The target is a plasmid stabilization system protein from Alteromonadales, or possibly one domain of it. The binder is a nanobody (VHH).

Target sequence: MAKYKLSPDAADDIERLFLFGIDRFGVNQATKYLSGLEIRLDQIAHTPATYPKVSHIRPGYRRSVYGVHTIYFRTIESCNQIEISRVIGREHLEDL

Starting binder: EVQLLESGGGEVQPGGSLRLSCAASGFAFSKYFMSWYRQAPGKQREWVSTIVRGRRSAYAESVKGRFTISRDNAKNTLYLQMSSLRAEDTAVYYCARIGSPFLVDPAGGDGYVWGQGTLVTVKP

In silico complex, binder last:
Amino acid sequence: MAKYKLSPDAADDIERLFLFGIDRFGVNQATKYLSGLEIRLDQIAHTPATYPKVSHIRPGYRRSVYGVHTIYFRTIESCNQIEISRVIGREHLEDL
Amino acid sequence: EVQLLESGGGEVQPGGSLRLSCAASGFAFSKYFMSWYRQAPGKQREWVSTIVRGRRSAYAESVKGRFTISRDNAKNTLYLQMSSLRAEDTAVYYCARIGSPFLVDPAGGDGYVWGQGTLVTVKP
């Protein structure tokens, strides 16, 4: 059983990427991408240490590149759970 | 048991308006993305609109500016406000629950769940 949770920001990031994907590529392709993203999040939760640290940005964080997005996550030591902190891609250009 | 029940269809003149409703039960409605699809006689089912958990939504190009998707999480209800209706909007409209990465309860399932549909007829 995968043990991860989404931060509020990561949940919002995923909603934005999905709607951006619908607008650019259509609902079928956006749905496929979202399904692949869910699989990657599960992989992160099962083997988090196989992904590179990003300690120079935030201590305790790692990242995984999925498609055109970067997933930032950390381990919550108190409960052996992965928190997905952000999912960052092109749709965030409007936030910069 | 997961159920979606559409209502609000009917006959309308060109340029008219209708509001469709979809009553949801048997799952944590507020956690799911919801969609409207439609199927005209002899055609494939086509996507109309999707709304995420909040207010963000997307529309098929053919309905942008005329249709508005919304949801009321307290009432477990999805809506489609249709205006400026045209003959080509004649179809059976289906409410759909699509998958969500925010699902905490795996008993909720991963696939699309469909309602029975509600017929909208726009007279020529």

The site is mostly helical, with hydrophobic target residues (Ile14, Phe18, Leu19, Ile22, Leu34) alongside acidic ones (Asp12, Glu15, Glu38). Numbering is sequential along each chain, not an antibody scheme. Every structure and binding outcome here is computed, and none is measured. Each mutant is made from and compared with the reference, the best design so far.

## Mutant 1

Q: Binder Ala58 touches target Ile22, Pro101 meets target Ile14, Leu34 and Glu38, and Asp110 has no stable partner. Is A58S+P101K+D110G predicted to bind more tightly than the start?

A: No, predicted binding is essentially unchanged, and the start remains the reference. The binder shifts, Ser58 hydrogen-bonds to target Asp23, and Lys101 only grazes target Glu38. Polar gains may offset lost packing.

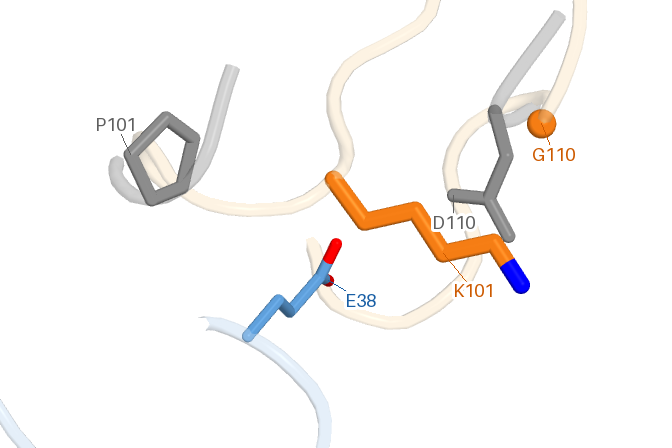
P101K+D110G near target Glu38, with the old binder overlaid on the new pose (old side chains gray, new orange, target blue). Dashes in these pictures mark polar contacts in a single prediction; the text follows the consensus of the predictions, so the two can differ.

## Mutant 2

Q: Binder Ser57 brushes target Leu19, Ser100 grazes target Glu38, and Pro106 makes no lasting contact. Would S57A+S100Q+P106E outcompete the reference?

A: Yes, it is predicted to, and it becomes the reference. The new residues add no contacts themselves, but binder Phe102 trades target Leu6 and Ala11 for Leu34 and Glu38, while binder Leu103 reaches target Ile14. The benefit may come from CDR3 resettling.

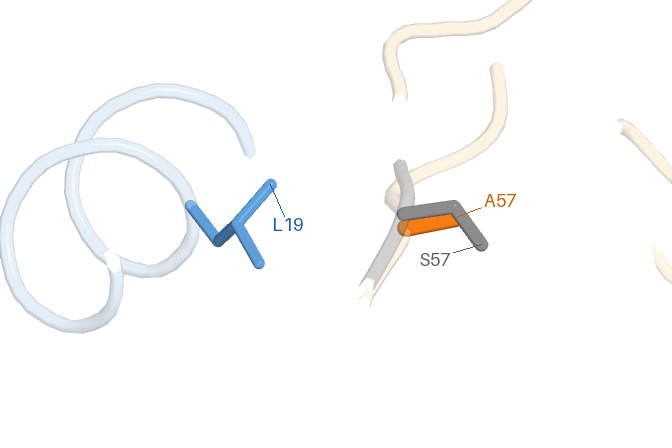
S57A beside target Leu19.

## Mutant 3

Q: Binder Phe33 lies against target Glu15 and Phe18, and Arg53 forms a salt bridge with that glutamate. Is F33R+R53F worth pursuing for binding?

A: No, predicted binding is far worse. Arg33 pairs with target Glu38, but Phe53 cannot keep the salt bridge. The binder shifts, and its Phe102 leaves target Ile14, Leu34 and Glu38. These losses probably outweigh the new ion pair.

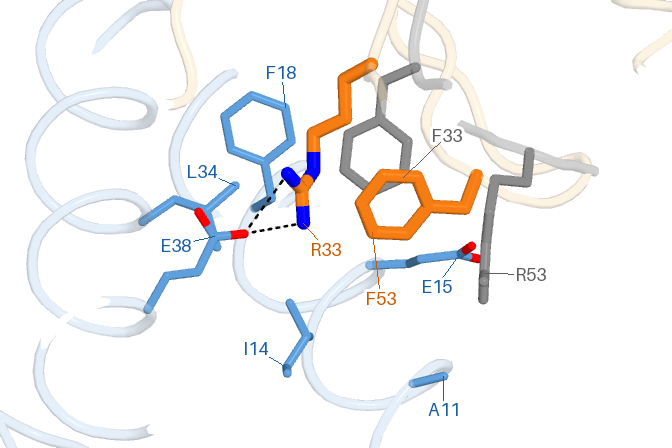
F33R+R53F among target Glu15, Phe18, Leu34 and Glu38.

## Mutant 4

Q: Binder Phe33 contacts target Glu15 and Phe18, Arg56 pairs with target Asp12 and Glu15, and Ala58 touches target Ile22. Is F33V+R56N+A58F expected to bind more tightly?

A: No, predicted binding is much weaker. The binder cannot be placed reliably, so its contacts are unknown. Losing an aromatic ring and a charge while adding bulk could all contribute.

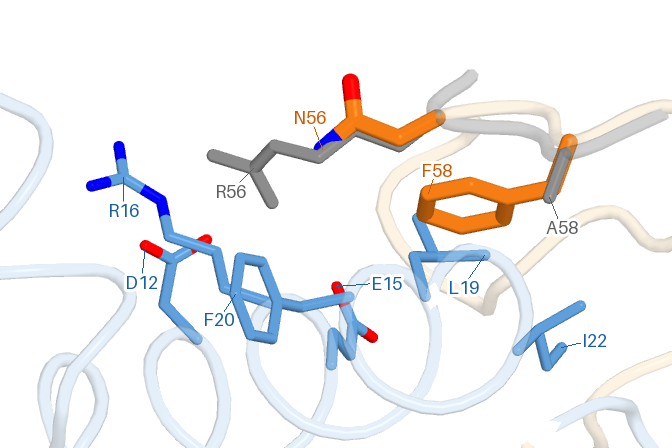
R56N+A58F overlaid on the earlier pose, near target Asp12, Glu15, Leu19 and Ile22.

## Mutant 5

Q: Binder Arg56 bridges two target acids, Ala58 meets target Ile22, and Phe102 nestles among target Tyr4, Ile14, Leu34, Glu38 and Leu41. Would R56Y+A58L+F102Q outcompete the reference?

A: No, it is predicted to lose heavily. In a shifted pose, Tyr56 and Leu58 both touch target Leu19, but position 56 loses its salt bridges and Gln102 has no stable contact. A polar amide probably replaces the ring poorly in this largely hydrophobic patch.

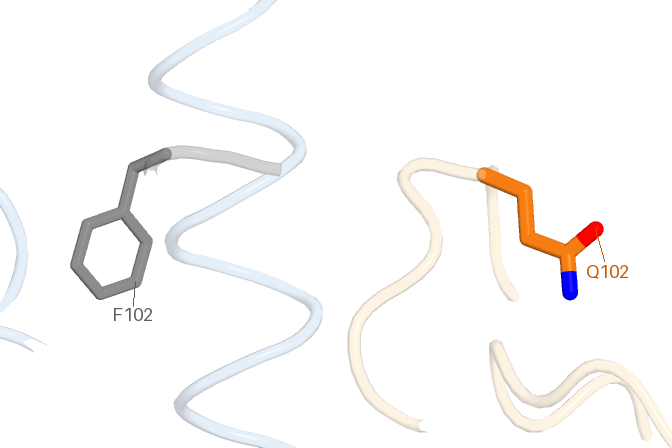
F102Q, with the old binder overlaid on the new pose and no target residue close enough to draw.

## Mutant 6

Q: Binder Ala58 rests on target Ile22, and Pro101 on target Glu38. Is A58S+P101N worth pursuing?

A: Not for binding, which is predicted to stay about level. Ser58 keeps target Ile22 and bonds to Asp23, while binder Asn101 only skims target Glu38. The effects may be small or may cancel.

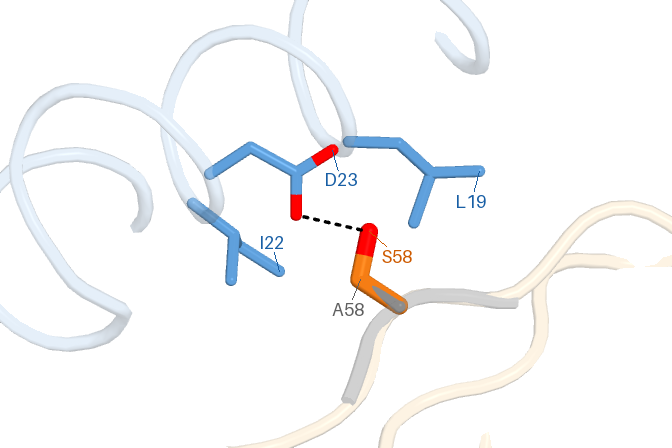
A58S with target Leu19, Ile22 and Asp23.

## Mutant 7

Q: Binder Val52 sits against target Glu15 and Leu19, and Ala57 brushes the same leucine. Does V52N+A57F tighten modelled binding?

A: No, it weakens it. Asn52 retains only a glancing contact with target Glu15, and Phe57 gains nothing from its size. Other binder residues rearrange around target Leu19, perhaps without making up for valine's hydrophobic fit.

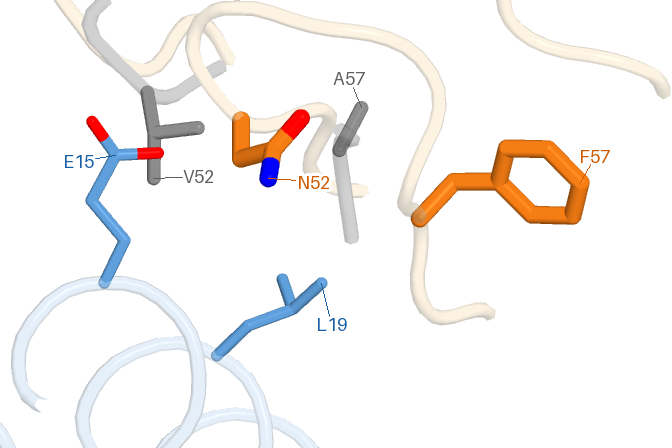
V52N+A57F beside target Glu15 and Leu19.

## Mutant 8

Q: Binder Ala58 touches target Ile22, Pro101 touches target Glu38, and Ala107 has no stable partner. Would A58S+P101K+A107S outcompete the reference?

A: Plausibly not; they are predicted to be evenly matched. Ser58 again bonds to target Asp23. Lys101 hardly reaches target Glu38 and forms no salt bridge, so its charge seems to add little.

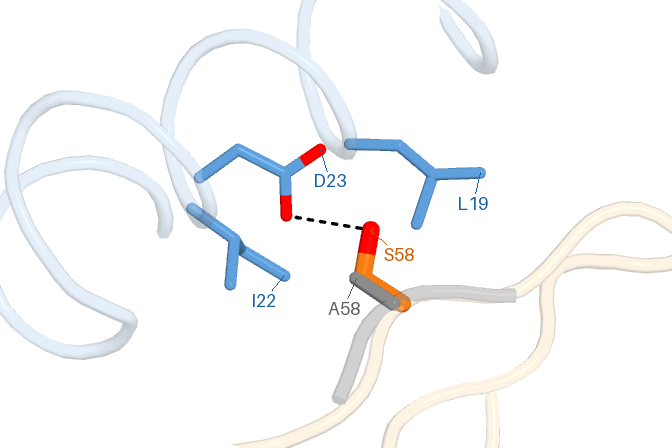
A58S near target Leu19, Ile22 and Asp23.

## Mutant 9

Q: Binder Arg56 pairs with target Asp12 and Glu15, Ile98 contacts target Phe18, and Tyr112 skims target Val27 and Thr31. Is R56Y+I98V+Y112I worth pursuing?

A: No, computed binding is far worse. Tyr56 keeps only target Leu19, and the smaller Val98 and Ile112 make no lasting contact. Arginine's salt bridges likely outweigh its repulsion from nearby target Arg16, though the other substitutions may share the blame.

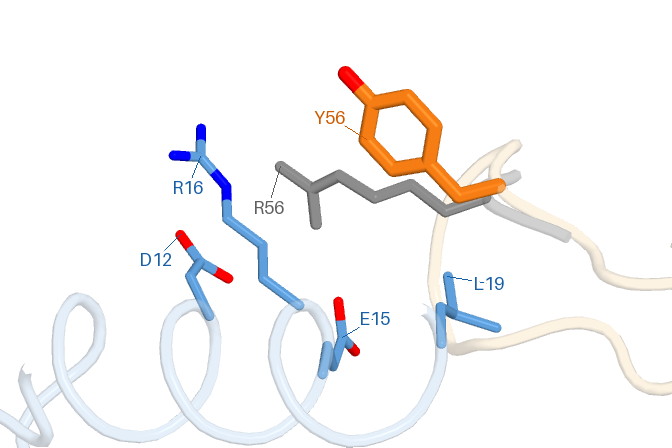
R56Y with target Asp12, Glu15, Arg16 and Leu19.

## Mutant 10

Q: Binder Ala58 meets target Ile22, and Phe102 occupies the patch around target Ile14, Leu34 and Leu41. Is A58L+F102N predicted to bind more tightly?

A: No, it is predicted to be weaker. Leu58 contacts target Ile22 and Asp23. Binder Asn102 holds only target Tyr4, through packing and a backbone hydrogen bond, probably too little to replace the ring's broad contact.

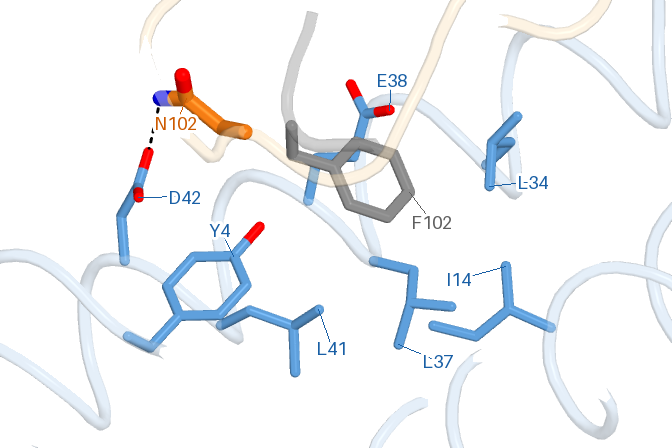
F102N among target Tyr4, Ile14, Leu34, Glu38 and Leu41.

## Mutant 11

Q: Binder Pro101 lies against target Glu38, and Leu103 against target Leu6 and Ile14. Would P101K+L103F outcompete the reference?

A: Yes, it is expected to, and both substitutions carry forward. Phe103 covers target Leu6 and Ala11, Lys101 makes a backbone hydrogen bond to target Glu38, and Phe102 adds target Leu37. Earlier mutants containing P101K show no gain, which hints at the larger hydrophobic ring without isolating it.

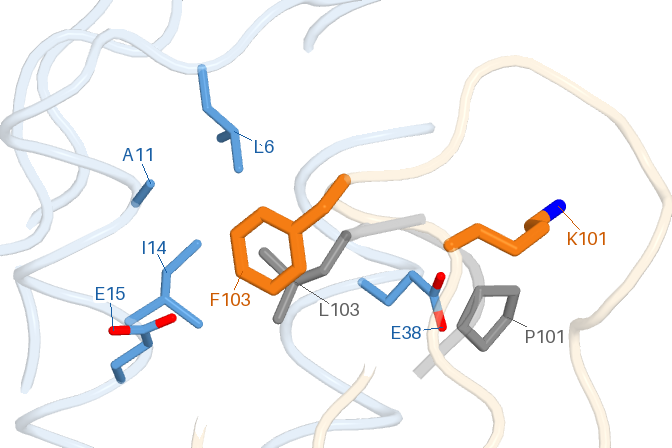
P101K+L103F with target Leu6, Ala11, Ile14 and Glu38.

## Mutant 12

Q: Binder Ala57 brushes target Leu19, Lys101 bonds to target Glu38, and Phe103 covers target Leu6 and Ala11. Is A57S+K101P+F103Y worth pursuing?

A: No, modelled binding is much worse. Ser57 changes little, but Pro101 loses the backbone bond and Tyr103 merely grazes target Ala11 and Glu15. Proline's missing backbone NH and tyrosine's hydroxyl near a nonpolar surface may both matter.

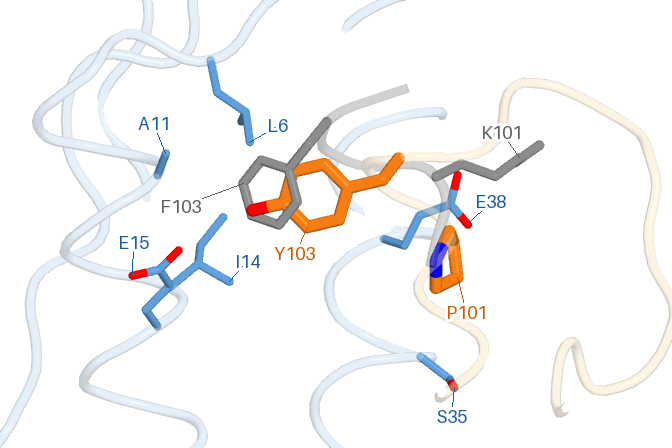
K101P+F103Y near target Leu6, Ala11, Glu15 and Glu38.

## Mutant 13

Q: Binder Arg53 holds target Glu15 by a salt bridge and a backbone hydrogen bond, and Ala58 touches target Ile22. Does R53I+A58Y tighten predicted binding?

A: No, it weakens it greatly. Ile53 disengages, and although Tyr58 hydrogen-bonds to target Glu15, binder Phe33, Trp47 and Thr50 each lose a contact. The missing charge and disturbed packing are likely causes.

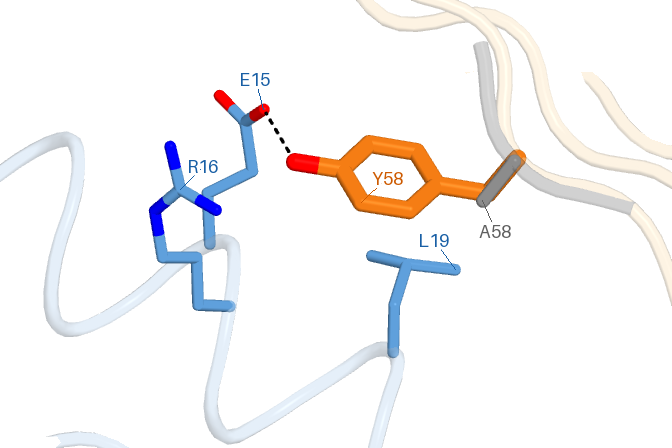
A58Y near target Glu15, Arg16 and Leu19, with the old binder overlaid on the new pose.

## Mutant 14

Q: Binder Ala58 rests on target Ile22, while Gly111 has no stable partner. Would A58S+G111E outcompete the reference?

A: Yes, it is predicted to, and it becomes the reference. Ser58 bonds to target Asp23, Glu111 makes no lasting contact, and binder Asp105 gains a salt bridge to target Lys3. Earlier mutants with A58S come out level, so an indirect effect of Glu111 on CDR3 is plausible but unproven.

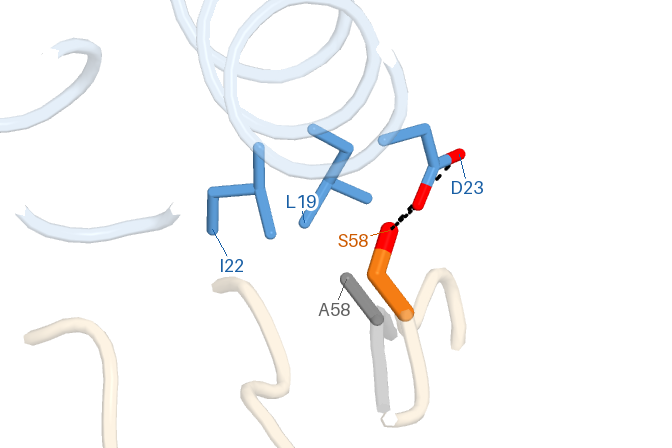
A58S beside target Leu19, Ile22 and Asp23.

## Mutant 15

Q: Binder Lys101 bonds to target Glu38, Phe102 contacts target Ile14, Leu34, Leu37, Glu38 and Leu41, and Phe103 covers target Leu6 and Ala11. Is K101R+F102W+F103Y worth pursuing?

A: No, predicted binding is far worse. Arg101 loses the backbone bond, and Trp102 exchanges target Leu37 and Leu41 for Tyr4 and Leu6. Binder Tyr103 keeps the same partners. The patch may be sensitive to shape and polarity even among similar side chains.

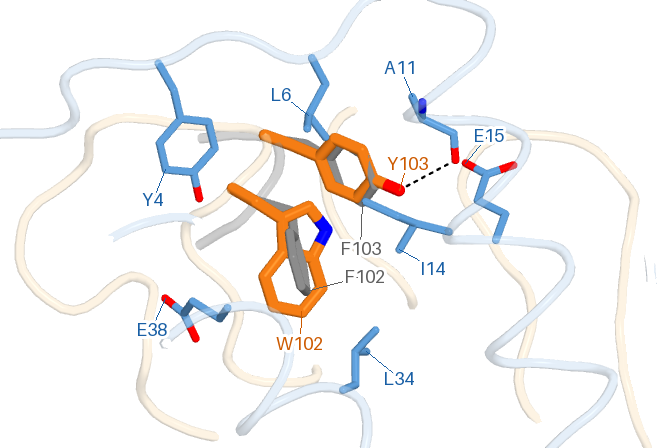
F102W+F103Y among target Tyr4, Leu6, Ala11, Ile14 and Leu34.

## Mutant 16

Q: Binder Phe102 and Phe103 cover the target's hydrophobic patch, and Asp105 pairs with target Lys3. Is F102G+F103A+D105E expected to bind more tightly?

A: No, computed binding is far weaker. Gly102 and Ala103 lose hold of the target. Glu105 keeps the salt bridge and binder Lys101 gains one to target Asp42, suggesting that ion pairs cannot replace the rings.

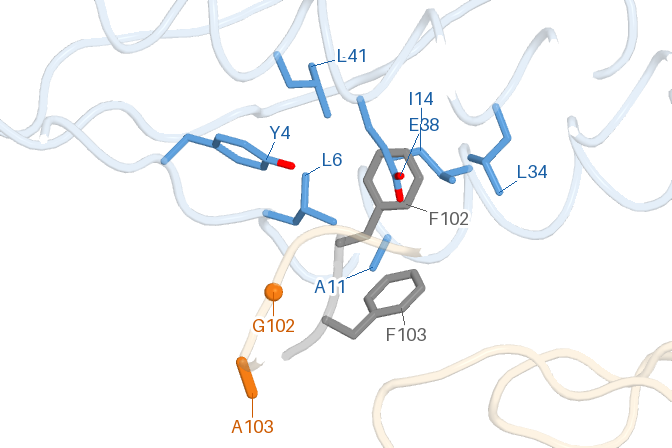
F102G+F103A with target Leu6, Ala11, Ile14, Leu34 and Leu41.

## Mutant 17

Q: Binder Phe33 touches target Glu15, Phe18 and Leu34, Arg53 pairs with target Glu15, and Phe102 fills the hydrophobic patch. Would F33L+R53H+F102M outcompete the reference?

A: No, it is predicted to lose by a wide margin. Leu33 misses target Leu34, His53 hydrogen-bonds to target Glu15 without a salt bridge, and Met102 misses target Leu37 and Leu41. Binder Arg56 and Asp105 each lose a salt bridge too. These partial losses probably add up.

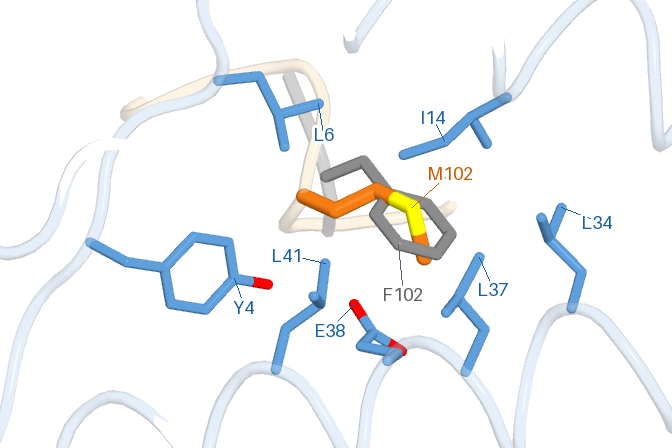
F102M among target Ile14, Leu34, Leu37, Glu38 and Leu41.

## The overall best

Mutant 14 is the best design, carrying S57A+A58S+S100Q+P101K+L103F+P106E+G111E. It has a confidently modelled interface and is predicted to bind far better than the start.

Final binder: EVQLLESGGGEVQPGGSLRLSCAASGFAFSKYFMSWYRQAPGKQREWVSTIVRGRRASYAESVKGRFTISRDNAKNTLYLQMSSLRAEDTAVYYCARIGQKFFVDEAGGDEYVWGQGTLVTVKP

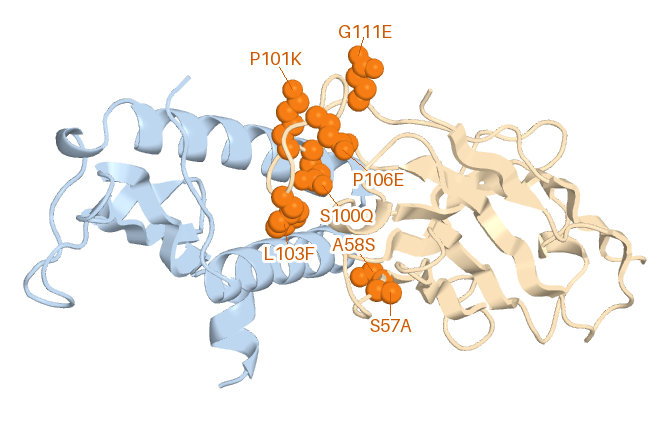
The final complex, with the target pale blue, the binder pale orange and side chains that differ from the start as orange spheres.

## What this target wants

The predictions favor two phenylalanines in CDR3: Phe102 against target Ile14, Leu34, Leu37 and Leu41, and Phe103 against target Leu6 and Ala11. In CDR2 they favor Arg53 and Arg56 facing the acidic patch of target Asp12 and Glu15, with a compact hydrophobic Val52 on target Leu19. Binder Phe33 and Ile98 cover target Phe18, while binder Trp47 and Thr50 cover target Ile22.

Around this core, the favored design has a small Ser58 bonding to target Asp23, a backbone bond from Lys101 to target Glu38, and Asp105 paired with target Lys3. CDR3 positions without direct contacts may help by positioning the loop.

The predictions disfavor mutants that remove either arginine, replace Phe33 or either CDR3 phenylalanine, make position 52 polar, or put a bulky side chain at 58. Every mutant combines substitutions, so these preferences for individual positions remain inferences.